# Side chains at the interface of a nanobody and a phage tail assembly chaperone

A proline in one of the target's helices presented its ring to the binder, amid a surface that mixed hydrophobic side chains with acidic ones. The target was a Methanosarcinaceae protein annotated as phage tail assembly chaperone protein E, or 41 or 14, and the sequence used may be one domain of it. The binder was a nanobody of 118 residues.

Target sequence: MSSDIMKDFDTIAPVKRVARIGGEEVDVSVFSTRATLKLIDMTDSPEKIQNLENGKNIESFVEVVATACRRSNPKITADWLMDNVDMFTLVEFSKFVLEPIILKLEEIKPAEDSEKNCQ

Starting nanobody: QWQLVESGGGLVQAGGSLRLSCTASGFTVSNYDMGWYRQTAGNEREWVAFIRRSGSTEYADSVKGRFTISRDNAKNTVYLQMNSLKPEDTAVYYCAAYRPYSVLDSHWGQGTPVTVSS

The two are predicted to dock like this:
């Protein structure tokens, strides 16, 4: 079938993104669909956002970060991060891990709803 | 450099109204989720009203029907119209901007105090 359409999705890999934390190395170049869905669920209401701002549900948030790490380094669990990494380093690591997911989600434009509420 | 500047607070009698303003510089408010929060001394900040990038709004139960959040993109400003004010609404009111899906990159104003006397 010489005219068949084939697209190699393995060549669409994002920029290489590697980190070291707590003596472990992790590759977070590939978006985790599971982590993406968990992040959306954790931020889908003002009550959930308020809880995170007040330092509540932090363990569930760390689980999102750990989910993003799982493919590359399964030693980096939520418990491991909570036990082996100080809170300020964990915040900076979380930002590094989650940035590509956040950027991709930001590209989704809600133009129609925004126009309705511009009064 | 991101800045959020709240204004419009003050002293008002119970049953009165105030309109708070939050003007942004360094970013466009319609690209962010925006919220109003309030805080009394010794307590955690409490969300009050939220306007998503999409324009959808949500309110805390304690203010539904009395407060309205809105956005004026031409002025890069978010408003909180507060009607039928009660002494329980006394607080410092903060405007916040959230990068969508990220609470780690939130930005806050300095707050505007509101006092509702009985």
């Amino acid at each position: 079938m010489s005219s068949d359409i084939m697209k190699d999705f393995d060549t669409i890999a994002p920029v290489k993104r590697v980190a070291r934390i707590g003596g472990e190395e992790v590759d977070v170049s590939v978006f985790s669909t599971r982590a993406t869905l968990k992040l959306i669920d954790m931020t889908d209401s003002p009550e959930k956002i308020q809880n995170l701002e007040n330092g509540k549900n932090i363990e569930s948030f760390v689980e999102v970060v750990a989910t993003a790490c799982r493919r590359s380094n399964p030693k980096i669990t939520a418990d491991w991060l909570m036990d082996n990494v100080d809170m300020f380093t964990l915040v900076e690591f979380s930002k590094f891990v989650l940035e590509p997911i956040i950027l991709k989600l930001e590209e989704i434009k809600p133009a129609e709803d925004s126009e309705k509420n511009c009064q | 450099q991101w800045q959020l500047v709240e204004s419009g607070g003050g002293l008002v009698q119970a049953g009165g109204s105030l309109r708070l303003s939050c003007t942004a510089s360094g970013f466009t408010v319609s690209n962010y989720d925006m919220g109003w929060y309030r805080q009394t001394a010794g307590n955690e900040r409490e969300w009050v009203a939220f306007i998503r990038r999409s324009g959808s709004t949500e309110y805390a139960d304690s203010v539904k029907g009395r407060f309205t959040i809105s956005r004026d993109n031409a002025k890069n400003t978010v408003y909180l119209q507060m009607n039928s004010l009660k002494p329980e609404d006394t607080a410092v009111y903060y405007c916040a901007a959230y990068r969508p899906y990220s609470v780690l990159d939130s930005h806050w104003g300095q707050g505007t105090p509101v006092t509702v006397s009985s």

All structures and binding effects here were model predictions, so experiments might show something different. Residues are numbered sequentially along each chain, not by an antibody convention. Each mutant was made from the best design so far and compared with it.

## 1. F50M

Carrying F50M, the binder formed a weaker predicted interaction with the target than the starting design did. The binder's F50, in CDR2, had rested against target P46 and I49, whereas the methionine mutant could not be placed with confidence. Methionine is hydrophobic too, but a flexible chain probably covered the proline less well than a flat ring. F50 stayed.

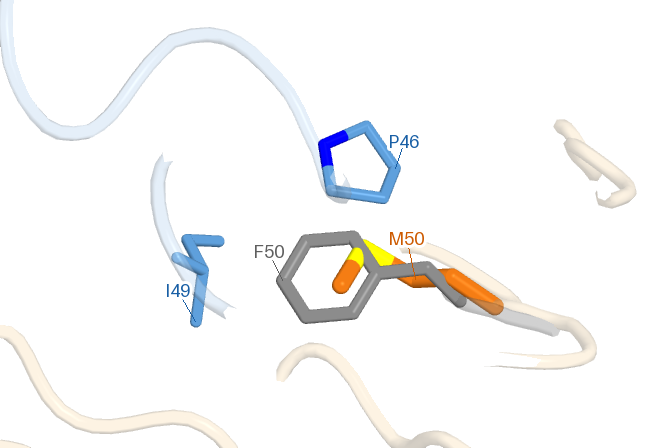
F50M beside target P46 and I49, with the old side chain in gray, the new one in orange and target residues in blue. Dashes in these pictures mark polar contacts in a single prediction; the text follows the consensus of the predictions, so the two can differ.

## 2. D105E

With D105E in place, the target was predicted to be engaged worse than by the starting design. The binder's D105, in CDR3, had made no steady target contact, and the mutant gave no reliable complex. Glutamate kept the charge and added only a methylene group, so the contacts did not explain the loss. Aspartate was retained.

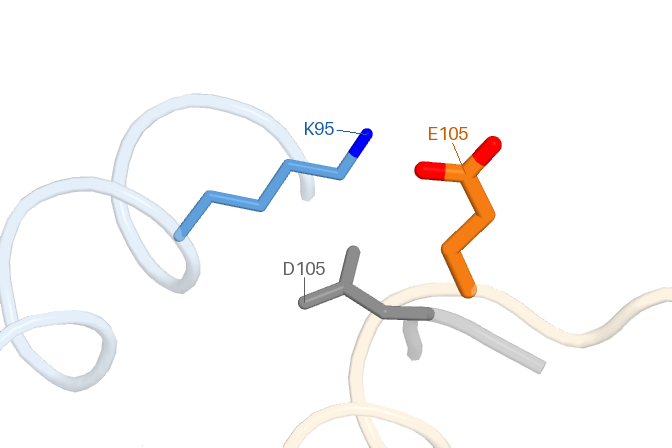
D105E, shown with target K95.

## 3. R53K

Introducing R53K left predicted binding about intact. In CDR2, the binder's R53 had hydrogen-bonded to the backbone of target E106 and I108 and leaned on target P110. Lysine held none of these contacts steadily, and binder F50 also lost touch with target I49. Those interactions may have contributed little, or the retained positive charge may have sufficed. With no gain, the substitution was not carried forward.

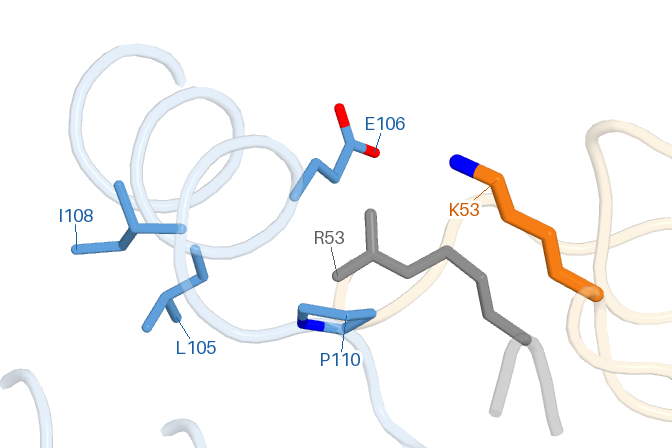
R53K with target L105, E106, I108 and P110.

## 4. Y101L

The binder carrying Y101L formed a weaker modelled interaction than the starting design. Its Y101, in CDR3, had lain against a hydrophobic patch of target L39, I40 and L105. With leucine, no dependable binding arrangement emerged. Hydrophobic character alone was apparently insufficient, perhaps because leucine lacks the reach and broad face of tyrosine. Y101 remained.

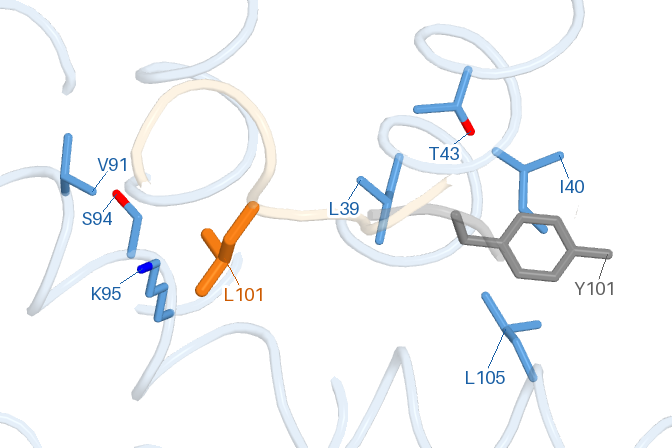
Y101L laid onto the earlier design's pose, with target residues including L39, I40 and L105.

## 5. R52S

With R52S in place, computed engagement of the target was far worse. The binder's R52, in CDR2, had donated a hydrogen bond to the backbone of target D44, and the serine mutant had no convincing placement. Serine was probably too short to span that gap, and it also removed a positive charge beside an acidic residue. The substitution was dropped.

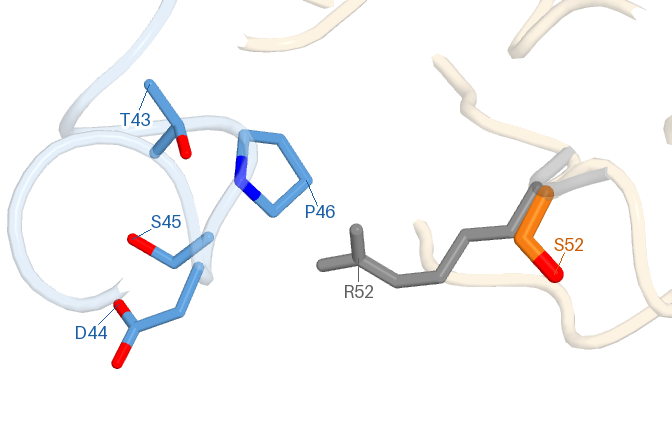
R52S overlaid on the earlier design's pose, with target T43, D44, S45 and P46.

## 6. D105F

Introducing D105F lowered predicted binding and left the binder's position uncertain. Its D105 had no steady target partner to lose, so the contacts again offered no explanation. Since both an acidic and an aromatic replacement had fared worse, the small aspartate may have helped CDR3 hold its shape. The starting design remained the best so far.

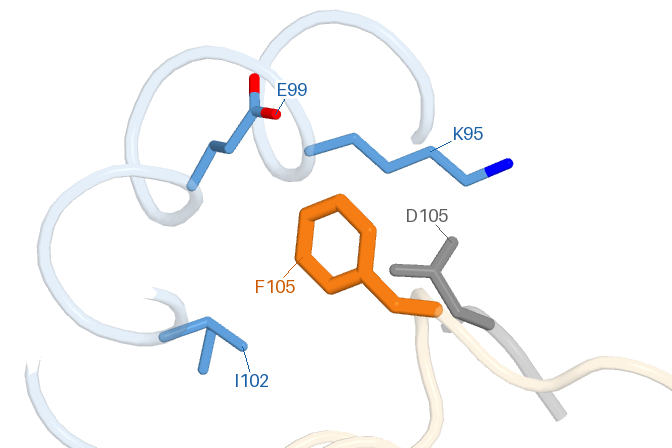
D105F with target K95, E99 and I102.

## 7. D33N

Carrying D33N, the binder formed a stronger predicted interaction than the starting design. Neither aspartate nor asparagine at this CDR1 position touched the target steadily. Elsewhere, binder R53 gained packing against target E106, and binder Y98 gained a hydrogen bond to target E53. Binder W47 and S102 lost their packing against target Q50 and I102, respectively, and binder S106 lost its hydrogen bond to target E53.

The benefit therefore seemed indirect. Removing a negative charge while keeping the side chain's size may have suited this acidic site. D33N was carried forward.

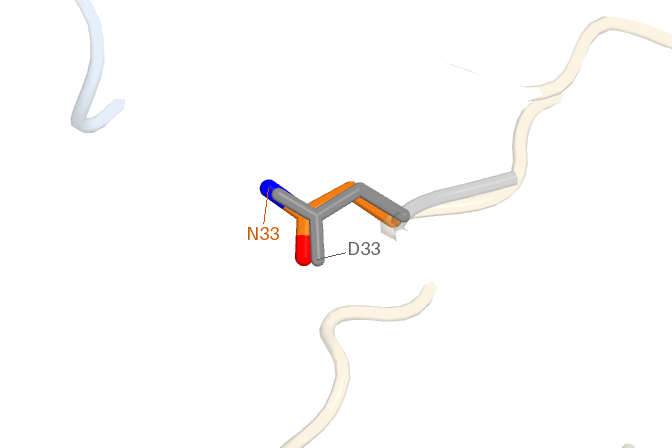
D33N, with no target residue close enough to be drawn.

## 8. F50I

With F50I in place, the target was engaged far worse in the prediction than by the D33N design. There, binder F50 had covered target P46, but the isoleucine mutant yielded no trustworthy complex. Isoleucine branches close to the backbone and offers no flat face. Together with the methionine result, this suggested that aromatic shape mattered here. Phenylalanine was kept.

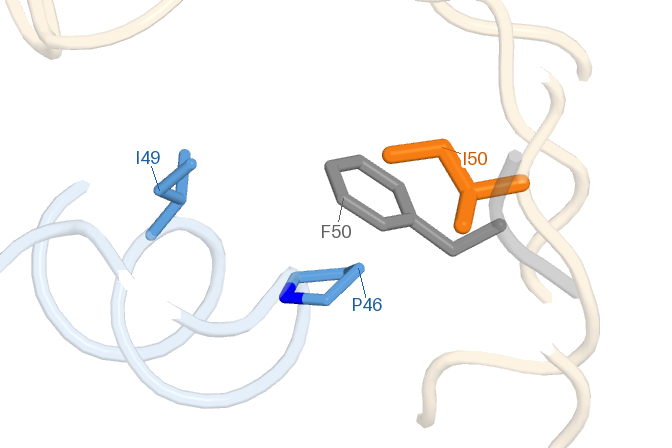
F50I beside target P46 and I49.

## 9. Y98R

Introducing Y98R raised predicted binding by a large margin. In CDR3, the binder's Y98 had lain against target I49 and E53 and hydrogen-bonded to the latter. Arginine preserved the contact with I49 and formed a salt bridge with E53. Its hydrocarbon stem and charged tip plausibly suited a spot where a hydrophobic residue adjoined an acidic one.

Other contacts adjusted as well. Binder W47 regained target Q50, binder Y101 exchanged target L39 for I102, and binder R99 lost its packing against target E106. The best design so far became D33N+Y98R.

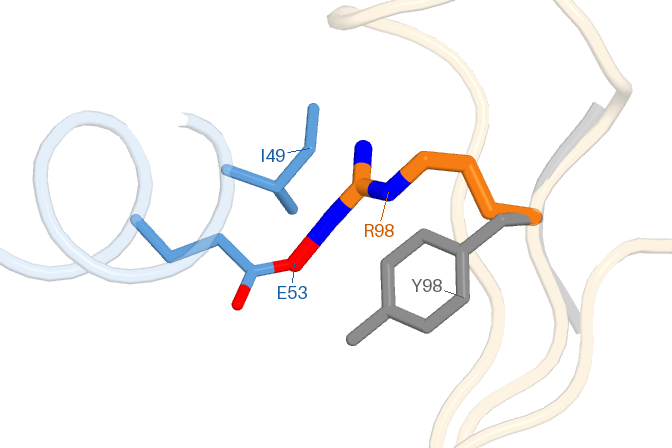
Y98R with target I49 and E53.

## 10. Y101R

The binder carrying Y101R formed a far weaker modelled interaction than D33N+Y98R. Its Y101 had nestled among target I40, I102, L105 and E106, and the mutant could not be positioned reliably. Despite the nearby glutamate, this patch was mostly hydrophobic, and probably accommodated an aromatic ring more readily than a charge that needs water or a well-placed partner. Tyrosine stayed.

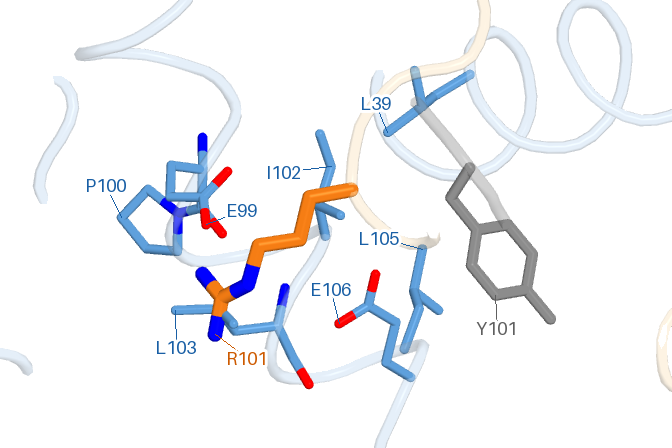
Y101R laid onto the earlier design's pose, with target residues including I102, L105 and E106.

## 11. S106V

With S106V in place, the target was predicted to be engaged better than by the best design so far. The binder's S106, in CDR3, had by then no steady target contact, and valine only grazed target E53. Binder R99 gained packing against target I102 and E106. Meanwhile, the binder's framework residue E44 lost its salt bridge to target K56, and binder L104 parted from target F61.

So light a touch hardly explained the gain, though the branched valine may have steadied the loop. The substitution was kept, giving D33N+Y98R+S106V.

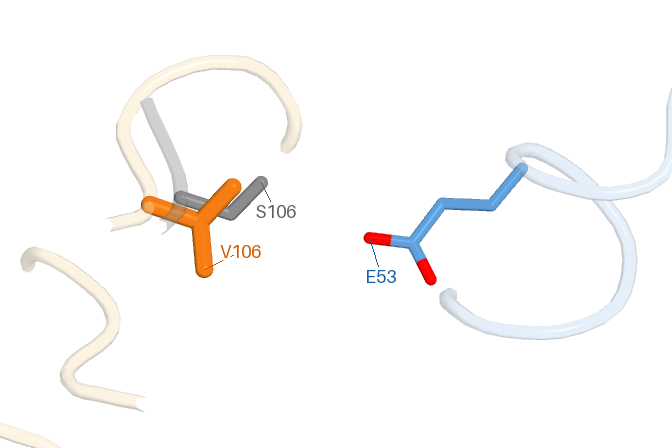
S106V beside target E53.

## 12. R99W

Introducing R99W sharply lowered computed binding. The binder's R99, in CDR3, had formed salt bridges with target E99 and E106 while lying along target I102 and E106. With tryptophan, no credible bound arrangement was found. The bulky, neutral ring could not replace the charge pairing, which likely accounted for much of the loss. Arginine was retained.

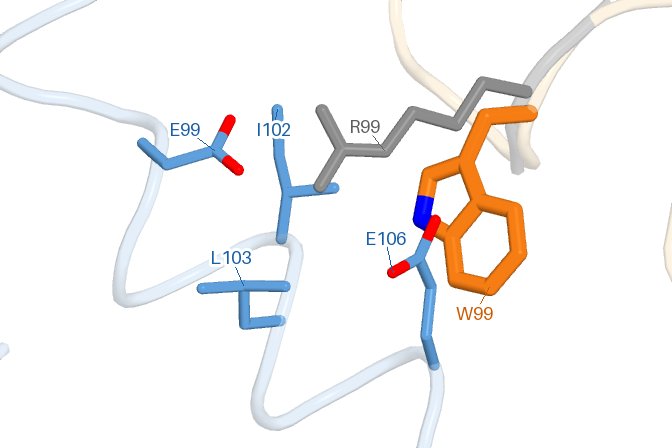
R99W overlaid on the earlier design's pose, with target E99, I102, L103 and E106.

## 13. P100E

Carrying P100E, the binder formed a far weaker predicted interaction than the best design so far. Proline and glutamate at this CDR3 position both merely brushed target I102 and E106, yet the binder shifted on the target. Its R52 lost both packing and a salt bridge with target D44, and its W47 lost packing against target Q50, although its L104 regained target F61.

Proline restricts the backbone and may have braced the loop, while glutamate may also have been repelled by target E106. The substitution was set aside.

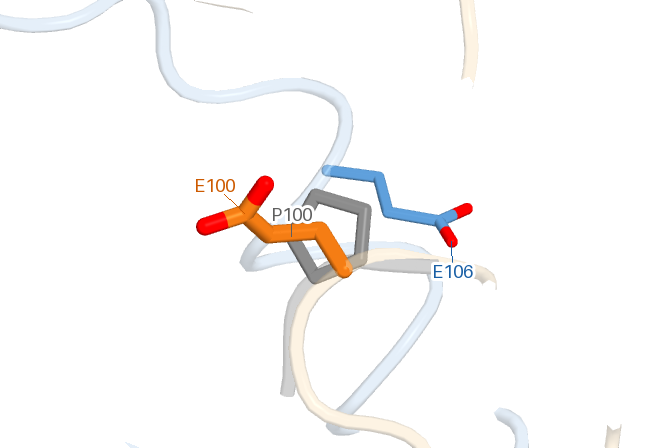
P100E beside target E106.

## 14. V103T

With V103T in place, modelled engagement was about as good as with the best design so far. The binder's V103, in CDR3, had sat against target L52 and F61. Threonine kept those contacts and added target M42, and binder D105 no longer lay close to the like-charged target E99. Threonine resembles valine in size and branching, which probably explained why it was tolerated despite its hydroxyl. Without a clear gain, valine stayed.

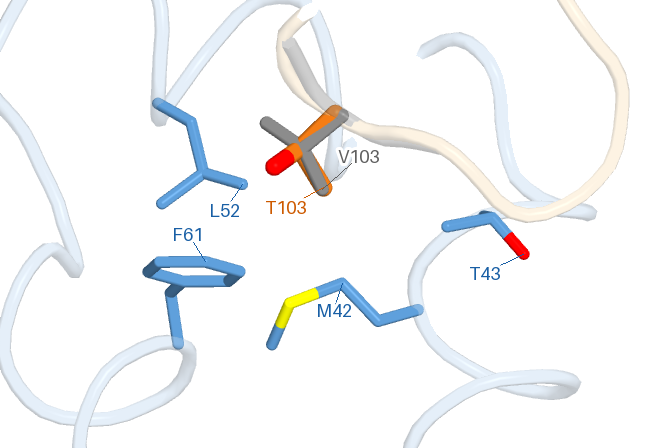
V103T with target M42, T43, L52 and F61.

## 15. F50G

Introducing F50G greatly lowered predicted binding. Glycine, having no side chain, lost the contact that binder F50 had made with target P46. Farther away, binder R53 lost its hydrogen bond to the backbone of target I108, and binder Y101 came away from target I102 and E106, while binder L104 gained target F61. The ring may thus have helped seat the binder across the whole site. F50 was kept.

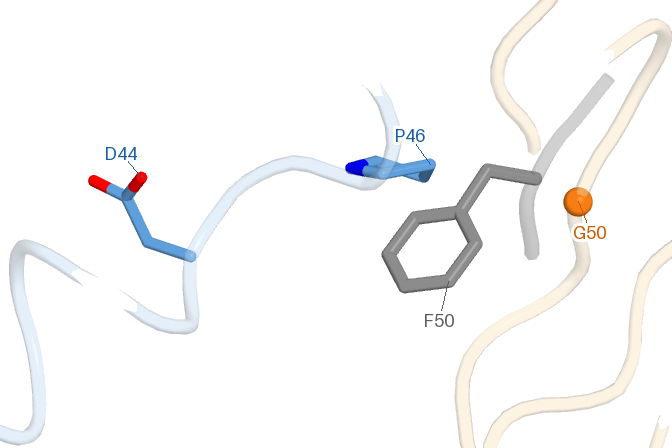
F50G with target D44 and P46.

## 16. Y101L

Carrying Y101L, this time on top of D33N+Y98R+S106V, the binder formed a far weaker computed interaction. Its Y101 had contacted target I40, I102, L105 and E106, and leucine again left the placement unresolved. The gains elsewhere did not make up for the change, consistent with this patch favoring a large aromatic side chain. The substitution was not adopted.

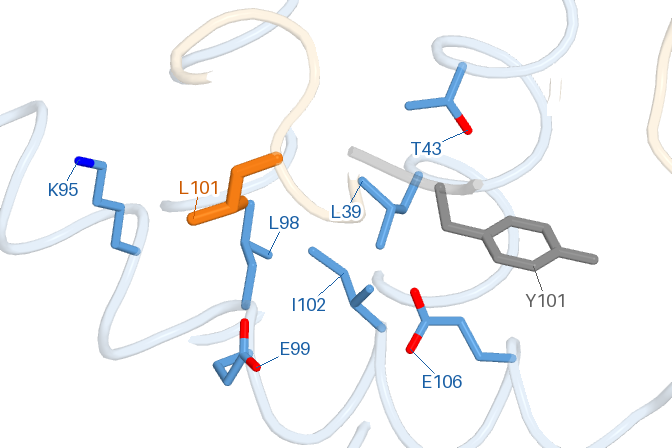
Y101L laid onto the earlier design's pose, with target residues including L39, I102 and E106.

## What the predictions favored against this target

The best design overall was D33N+Y98R+S106V, which was predicted to bind far better than the start and had a confidently modelled interface.

Final nanobody: QWQLVESGGGLVQAGGSLRLSCTASGFTVSNYNMGWYRQTAGNEREWVAFIRRSGSTEYADSVKGRFTISRDNAKNTVYLQMNSLKPEDTAVYYCAARRPYSVLDVHWGQGTPVTVSS

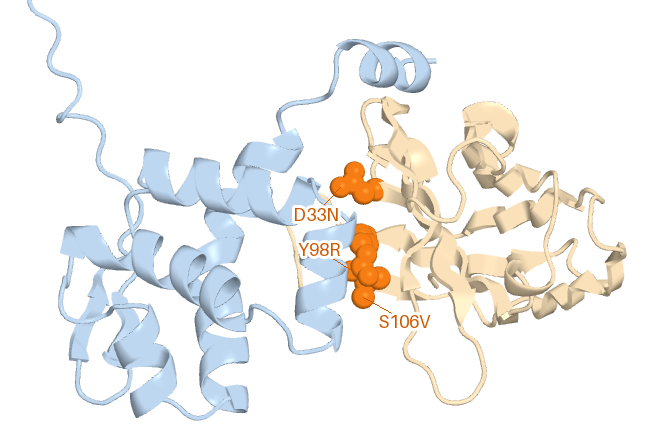
The whole final complex, with the target in pale blue, the binder in pale orange and the side chains that differ from the start as orange spheres.

The predictions favored arginines that could reach the target's acidic residues: binder R52 at target D44, binder R98 at target E53, and binder R99 at target E99 and E106. Hydrophobic spots favored aromatic rings, with binder F50 on target P46 and binder Y101 against target I40, I102 and L105. The binder's framework W47 also covered the target proline, though it was never varied.

Among binder positions with little direct contact, the predictions preferred neutral asparagine at 33, proline at 100, aspartate at 105 and valine at 106. The binder tolerated lysine at 53 and threonine at 103.

The binder changes to avoid, by these predictions, were replacing the rings at 50 and 101 with nonaromatic residues, giving up the arginines at 52 and 99, putting glutamate at 100, and enlarging the side chain at 105. Positive charge was favored where it met an acidic partner, but not at the expense of a ring covering a hydrophobic patch.